Target, the staphylococcal protein MepB: MNKQIDDSLRIITTALSCFENIQIDKLKVEDWNTEYGAYDCIINNQSFKTRLAKKTPKKSGYFLALWKKDESNKNIPFNETDIENKLIISIQDESKIGQFVFPKKVLIEKGILQSKRHKGKMAFRIYPIWETSLNKTAQKSQAWQKQYFIDLSNDVNKEELYSLYFE

Starting antibody Fv: VH: QVQLQQSGPRLVRPSQTLSLTCAISGDSVSEEDLQWSWIRQSPSRGLEWLGRTQYIGEWNNEYAVSVKSRITVNPDTSRNQFTLQLNSVTPEDTALYYCARALVEDTDYYIDYWGQGTLVTVSS VL: QSALTQPASVSGSPGQSITISCTGTSSNIPDFEEFTWYQQHPDKAPKVLLYYTDVRASGVSSRFSGSKSGNTASLTISGLQAEDQADYHCSSELDPRTWVFGGGTKLTVL

Structure prediction before any mutation:
Amino acid sequence: MNKQIDDSLRIITTALSCFENIQIDKLKVEDWNTEYGAYDCIINNQSFKTRLAKKTPKKSGYFLALWKKDESNKNIPFNETDIENKLIISIQDESKIGQFVFPKKVLIEKGILQSKRHKGKMAFRIYPIWETSLNKTAQKSQAWQKQYFIDLSNDVNKEELYSLYFE
Amino acid sequence: QVQLQQSGPRLVRPSQTLSLTCAISGDSVSEEDLQWSWIRQSPSRGLEWLGRTQYIGEWNNEYAVSVKSRITVNPDTSRNQFTLQLNSVTPEDTALYYCARALVEDTDYYIDYWGQGTLVTVSS
Amino acid sequence: QSALTQPASVSGSPGQSITISCTGTSSNIPDFEEFTWYQQHPDKAPKVLLYYTDVRASGVSSRFSGSKSGNTASLTISGLQAEDQADYHCSSELDPRTWVFGGGTKLTVL
Repeated sequence: MNKQIDDSLRIITTALSCFENIQIDKLKVEDWNTEYGAYDCIINNQSFKTRLAKKTPKKSGYFLALWKKDESNKNIPFNETDIENKLIISIQDESKIGQFVFPKKVLIEKGILQSKRHKGKMAFRIYPIWETSLNKTAQKSQAWQKQYFIDLSNDVNKEELYSLYFE
Repeated sequence: QVQLQQSGPRLVRPSQTLSLTCAISGDSVSEEDLQWSWIRQSPSRGLEWLGRTQYIGEWNNEYAVSVKSRITVNPDTSRNQFTLQLNSVTPEDTALYYCARALVEDTDYYIDYWGQGTLVTVSS
Repeated sequence: QSALTQPASVSGSPGQSITISCTGTSSNIPDFEEFTWYQQHPDKAPKVLLYYTDVRASGVSSRFSGSKSGNTASLTISGLQAEDQADYHCSSELDPRTWVFGGGTKLTVL
């Protein structure tokens, strides 16, 4: 198991440890995006796709790849049928630990997944609430992303975490 | 701080391969949220995006339909550069060639650094 | 030829406002797609003015503004100045993998 997958599993398992009888099932490592901790799993009878985002040295926020191969072996965005439920994106940046949990509906609405209305994206950036001094474009991204964010660095609101993952 | 230094021949004969190199300083060719592109400009066609290389967990290359059968863009991480190869050139490939960095933002793509350009003439 | 059509030339007098259009087709440039504008003075590489249709790049004067309606983008230059005389190029994403430029517009300031 590669390090990114192990780190992502540890973060998710630690976050969910406050709930009894909730655990990660049917883990399936993705064929691609391996540098981003890419796997699918079932948690509480719900489907999740996962990523571990990377810090990049010259820009604010964190970066992840979210692409697949078409029949010609070309990289393309995921479409709306490729994610059944939600995307979990974990961040480990020294003492700063957090997660975004994006419902499929939001990924479609924001043009991350390919649909009739959007071409989709092969990668994108996320901006936890601890990211400050952002340019105007990054501020707009942070603003819509923050309602799907939970800070795991300290004490965690159990009801907020449950709602984010499962409601 | 970022500089793109172009090199390569300025005269190429028809049917030969045009090869250009873009050396990068102040940045890394493997930086994941950047695209490294070749663009050319001529009086008859204006600006034409030709293709790019990008690292997004692996190298991803894309090319304009008009040239995709003849073009290759290759990164070279050890030299921190990327190259253009355009096979089987004709006089219609005469143009000012630019290498460029495209910044990938969540909402759009734009070119923020250009090489100085190399005027390539394809003639007997 | 390009999937983006611009007028070949526009002109205006100092102090006036002018608008340059950039039109895609619905088959190539969906209504939700965004546009980038570049300014190019003679013998120089292009420089980005606007991206995401209406966001000015760092250091660009507020005299430059952008908008779109459907798959037609507009660059408006108010308070026209002599140094605005240049070529103007629009661009957009043809799909998530490729880019296209308009044919360019030569602005003359009379």

The site on MepB is rich in positive charge, including Lys54, Lys59, Lys69, Arg125 and a stretch from Lys116 to Lys121. Among these lie the nonpolar surfaces of Phe63, Trp67, Ala123 and Phe124, as well as the acidic Glu35.

Binder residues are marked HC (heavy chain) or LC (light chain) and numbered sequentially along each chain; unmarked residues are MepB's. None of these binders has been made or tested, and every structure and outcome is computed. Each variant is built on and compared with the incumbent, the best design so far.

## Variant 1

Q: Does HC Gly57Trp + LC Tyr51His weaken or strengthen the binder's grip?

A: It weakens the predicted grip. HC Gly57 only grazes Glu35 and Tyr36, whereas tryptophan presses against Glu35 and Trp67, and HC Tyr55 loses its hydrogen bond to Glu35. LC His51 drops the tyrosine's hydrogen bond to Thr137, although HC Asp108 picks one up. Either mutation could be responsible.

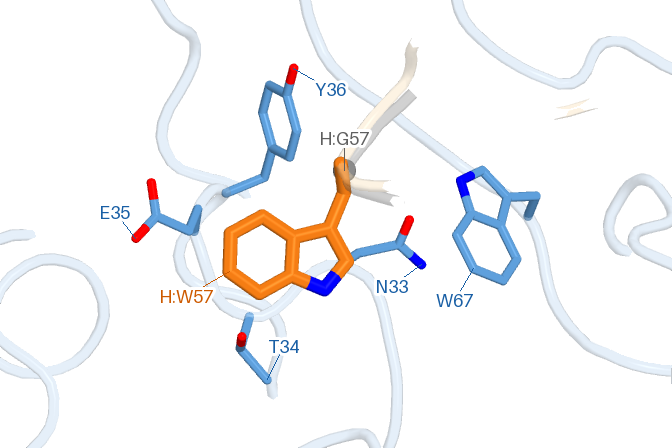
HC Gly57Trp beside Glu35, Tyr36 and Trp67, with the old side chain gray, the new one orange and target residues blue. In every panel, a dashed line is a polar contact in that particular model; only those that persist from model to model count as bonds in the text.

## Variant 2

Q: What does HC Ile56Tyr + HC Asn61Tyr do to the interaction?

A: It loosens the modelled interaction. HC Tyr56 still rests on Trp67 and trades Met122 for Ala65, but the isoleucine's backbone hydrogen bond to Trp67 disappears. HC position 61 makes no lasting contact before or after, so suspicion falls on the first mutation, without proof.

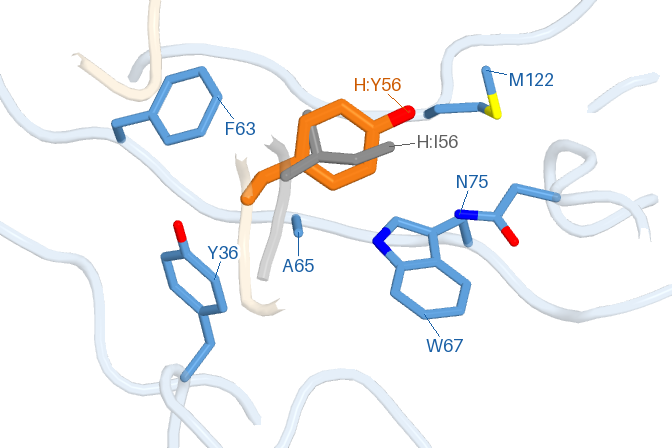
HC Ile56Tyr with Ala65, Trp67 and Met122.

## Variant 3

Q: Does HC Gly57Tyr undermine what the incumbent already does well?

A: Yes, predicted binding falls sharply. The tyrosine lies against Trp32 through Glu35 and Trp67, and hydrogen-bonds to Thr34. Yet the HC Tyr55 bond to Glu35 goes again, along with the HC Asp33 salt bridge to Lys59. A side chain here probably displaces neighbours that glycine lets sit close.

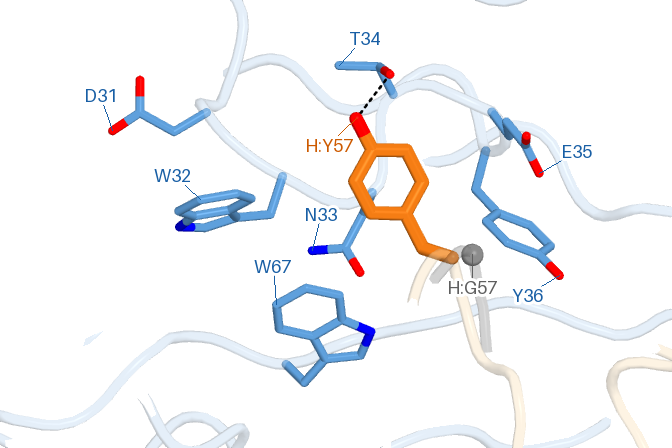
HC Gly57Tyr with Trp32, Thr34, Glu35 and Trp67.

## Variant 4

Q: Is the grip stronger or weaker with HC Glu58Val + LC Arg97Leu?

A: It is predicted to be far weaker. HC Val58 keeps contact with Trp67 but cannot replace glutamate's salt bridge to Lys69 or hydrogen bond to Asn75. HC Asn60 also loses its bond to Asn75. LC Leu97 touches Met122, as arginine does. The broken polar network is the likelier cause, though neither mutation is tried alone.

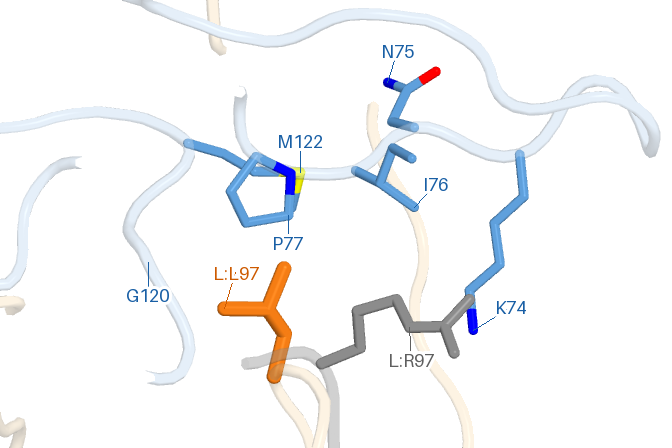
LC Arg97Leu with Pro77, Gly120 and Met122.

## Variant 5

Q: What happens to the interaction with HC Ile56Trp?

A: Nothing notable; the computed interaction holds. Tryptophan retains Trp67 and Met122 and reaches Phe63 and Ala123. That broader packing may offset two lost hydrogen bonds, from its own backbone to Trp67 and from HC Glu58 to Asn75. The starting design remains the incumbent.

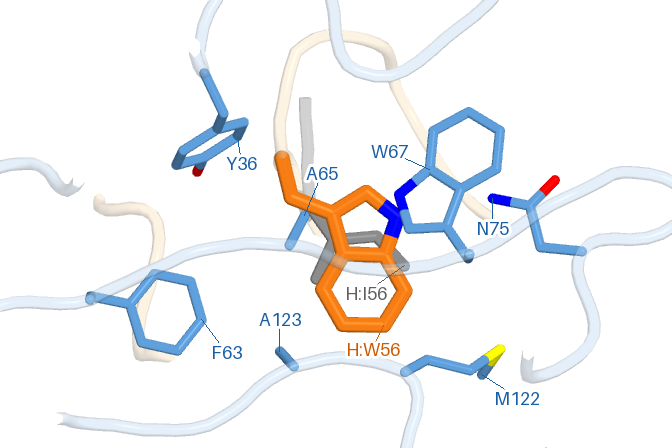
HC Ile56Trp with Phe63, Trp67, Met122 and Ala123.

## Variant 6

Q: Does HC Asp33Trp undercut the incumbent's strengths?

A: No, it builds on them, improving predicted binding, and this variant becomes the incumbent. Aspartate touches Phe63 and forms salt bridges with Lys59 and Arg125. Tryptophan gives up both bridges and lies against Thr56, Lys59 and Phe63. Burying a charge means stripping away water, and the bridges may not repay that cost here.

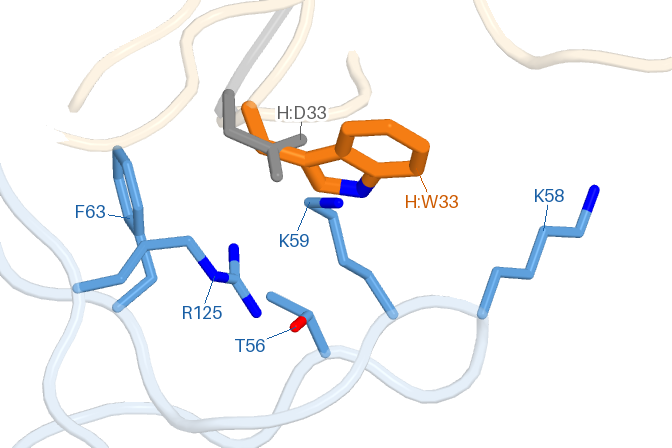
HC Asp33Trp with Thr56, Lys59, Phe63 and Arg125.

## Variant 7

Q: Would you expect LC Asp95Gln to weaken or strengthen the grip?

A: Neither; the modelled grip is essentially unchanged. Glutamine settles against Lys119, which aspartate only brushes, and LC Pro30 regains contact with that lysine. These touches apparently add little, and the mutation is not kept.

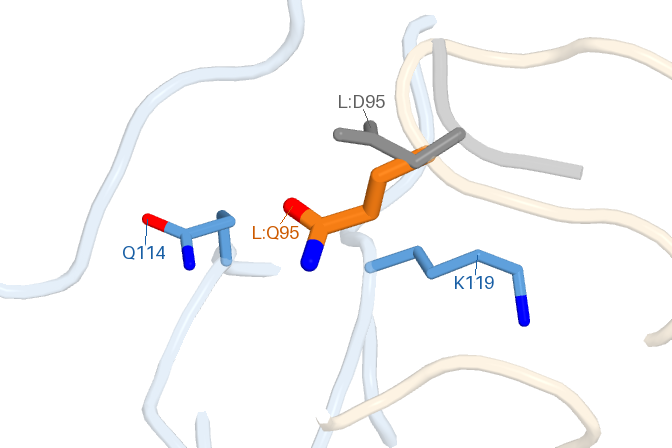
LC Asp95Gln with Gln114 and Lys119.

## Variant 8

Q: What does HC Gly57Tyr do now that HC Trp33 is present?

A: It greatly loosens the predicted interaction. Tyrosine again bonds to Thr34 and meets Trp32, Glu35 and Trp67. HC Tyr55 loses its bond to Glu35, and HC Ile56 loses both its backbone bond and its packing with Trp67. The apparent crowding persists in this background.

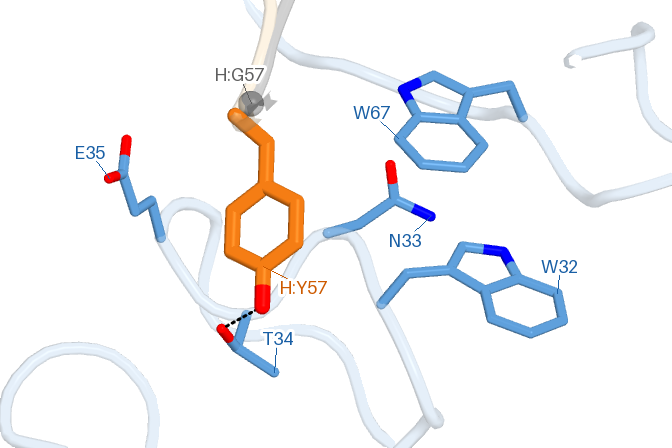
HC Gly57Tyr with Trp32, Asn33, Thr34, Glu35 and Trp67.

## Variant 9

Q: Does HC Glu32Met undermine the incumbent's hold?

A: Yes, computed binding is weaker. Methionine removes a negative charge near Glu35 and contacts Tyr36 and Phe63, but forfeits glutamate's salt bridge to Lys54 and hydrogen bond to Tyr36. Those polar contacts seem to outweigh any repulsion.

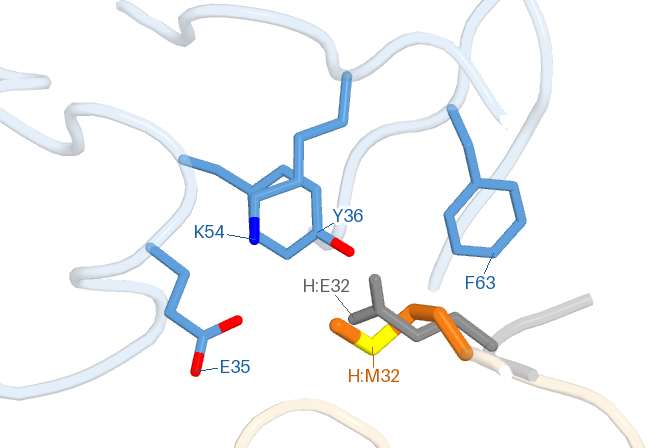
HC Glu32Met with Glu35, Tyr36, Lys54 and Phe63.

## Variant 10

Q: Does HC Trp33Gly + LC Pro30Tyr weaken or strengthen the grip?

A: It strengthens the predicted grip, and both mutations carry forward. LC Pro30 has no stable contact in the incumbent, whereas tyrosine lies along Lys116 through Lys119 and hydrogen-bonds to Gln114 and the Ser115 backbone. LC Glu93 also gains a salt bridge to Lys119. HC Gly33 surrenders the tryptophan's packing, so the tyrosine probably supplies the gain, although the pairing leaves that unproven.

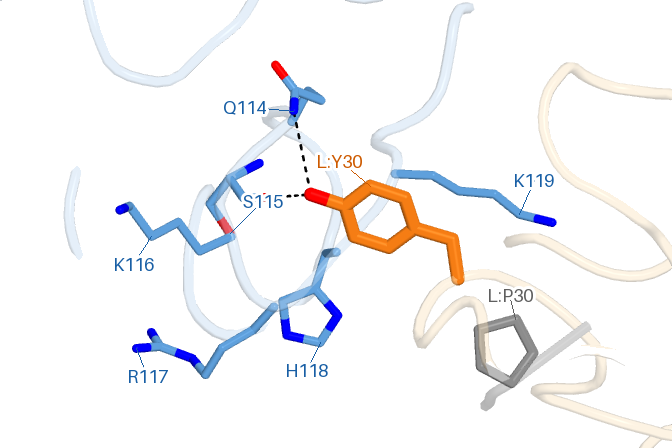
LC Pro30Tyr beside Gln114 through Lys119, with the old binder laid onto the new pose.

## Variant 11

Q: What does HC Val104Leu do to the interaction?

A: It tightens the modelled interaction, giving a new incumbent. Valine makes no persistent contact. Leucine, one carbon longer, reaches Phe63, Ala123, Phe124 and Arg125, and its backbone hydrogen-bonds to Arg125. HC Asp106 adds a backbone bond to Arg125, and HC Thr107 meets Phe124. Filling this largely nonpolar patch appears to seat the whole loop.

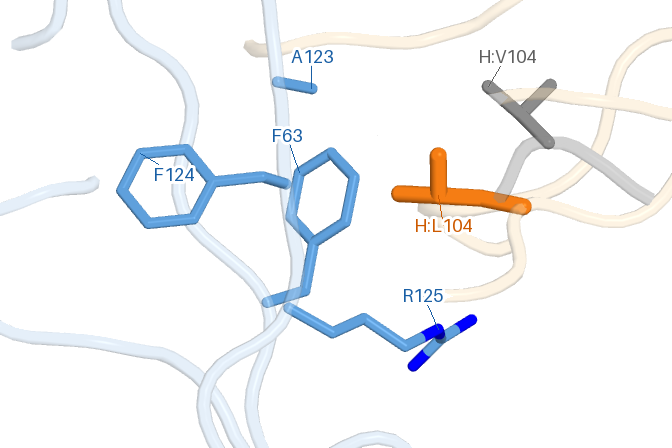
HC Val104Leu with Phe63, Ala123, Phe124 and Arg125.

## Variant 12

Q: Does HC Glu105Asp + LC Tyr30Ala undermine what the incumbent does well?

A: Yes, predicted binding weakens. LC Ala30 keeps only Lys119, losing both hydrogen bonds and the contacts with Arg117 and His118. The shorter HC Asp105 keeps the Lys59 salt bridge and adds one to Arg125, but leaves Asn135 and Thr137. HC Leu104 also slips off Phe63 and Ala123. Both mutations may contribute.

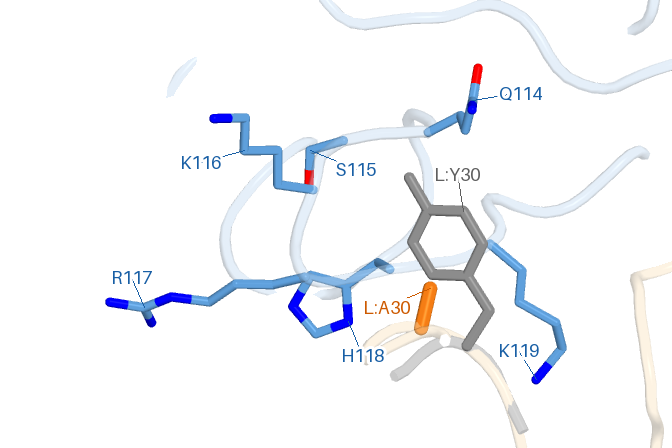
LC Tyr30Ala beside Gln114 through Lys119.

## Variant 13

Q: Is the grip stronger or weaker with HC Gly57Lys + HC Tyr109Phe?

A: The computed grip is far weaker. Lysine forms a salt bridge with Glu35 and touches Asn33 and Trp67, but HC Tyr55 loses its bond and packing with Glu35. HC Phe109 loses only the tyrosine's glancing contacts with Phe63 and Ala123. Crowding at HC position 57 again seems likely, even with a complementary charge.

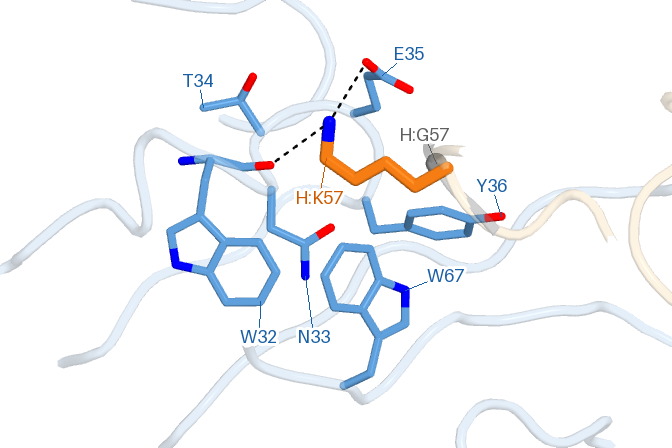
HC Gly57Lys with Asn33, Glu35 and Trp67.

## Variant 14

Q: What happens to the interaction with HC Asp27Ser?

A: Nothing notable; the predicted interaction holds. Aspartate scarcely reaches Lys58 and serine makes no regular contact, so this charge seems dispensable. The incumbent stays.

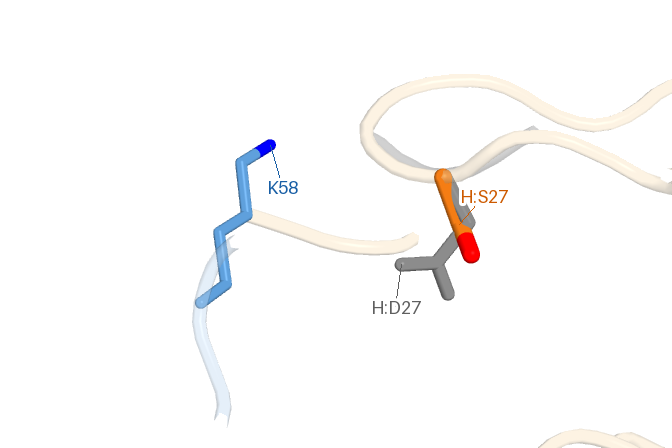
HC Asp27Ser with Lys58.

## What MepB wants

The best design overall is variant 11: VH: QVQLQQSGPRLVRPSQTLSLTCAISGDSVSEEGLQWSWIRQSPSRGLEWLGRTQYIGEWNNEYAVSVKSRITVNPDTSRNQFTLQLNSVTPEDTALYYCARALLEDTDYYIDYWGQGTLVTVSS VL: QSALTQPASVSGSPGQSITISCTGTSSNIYDFEEFTWYQQHPDKAPKVLLYYTDVRASGVSSRFSGSKSGNTASLTISGLQAEDQADYHCSSELDPRTWVFGGGTKLTVL

It differs from the start by HC Asp33Gly + HC Val104Leu + LC Pro30Tyr and is predicted to bind far better, with a confidently modelled interface.

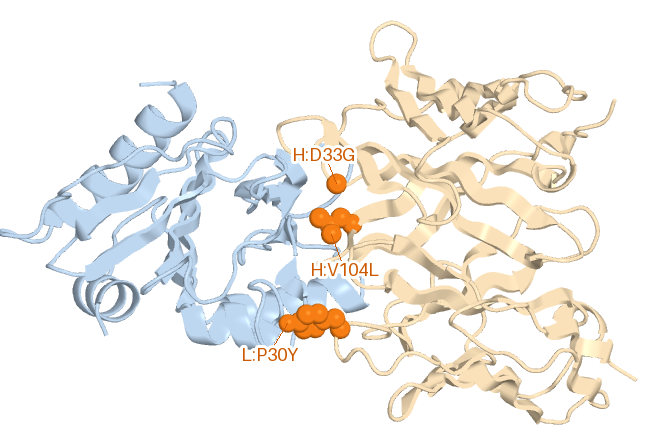
The final complex, with MepB pale blue, the binder pale orange and side chains that differ from the start as orange spheres.

The predictions favor a nonpolar side chain at HC 104 long enough to reach Phe63, Ala123 and Phe124, as leucine does. They also favor tyrosine at LC 30, combining packing along Arg117 to Lys119 with hydrogen bonds, although that evidence comes from paired mutations.

Acids are favored where they join a salt bridge to a hydrogen bond: HC Glu32 with Lys54 and Tyr36, and probably HC Glu58 with Lys69 and Asn75 and HC Glu105 with Lys59 and Asn135. Yet this basic site does not reward every acid. At HC 33, tryptophan outperforms aspartate, and the best design manages with glycine. HC 56 accepts isoleucine or tryptophan against Trp67.

Above all, the predictions favor keeping glycine at HC 57 and avoiding large side chains there. Every replacement tried adds contacts, yet each of those variants loses the HC Tyr55 bond to Glu35 and fares worse.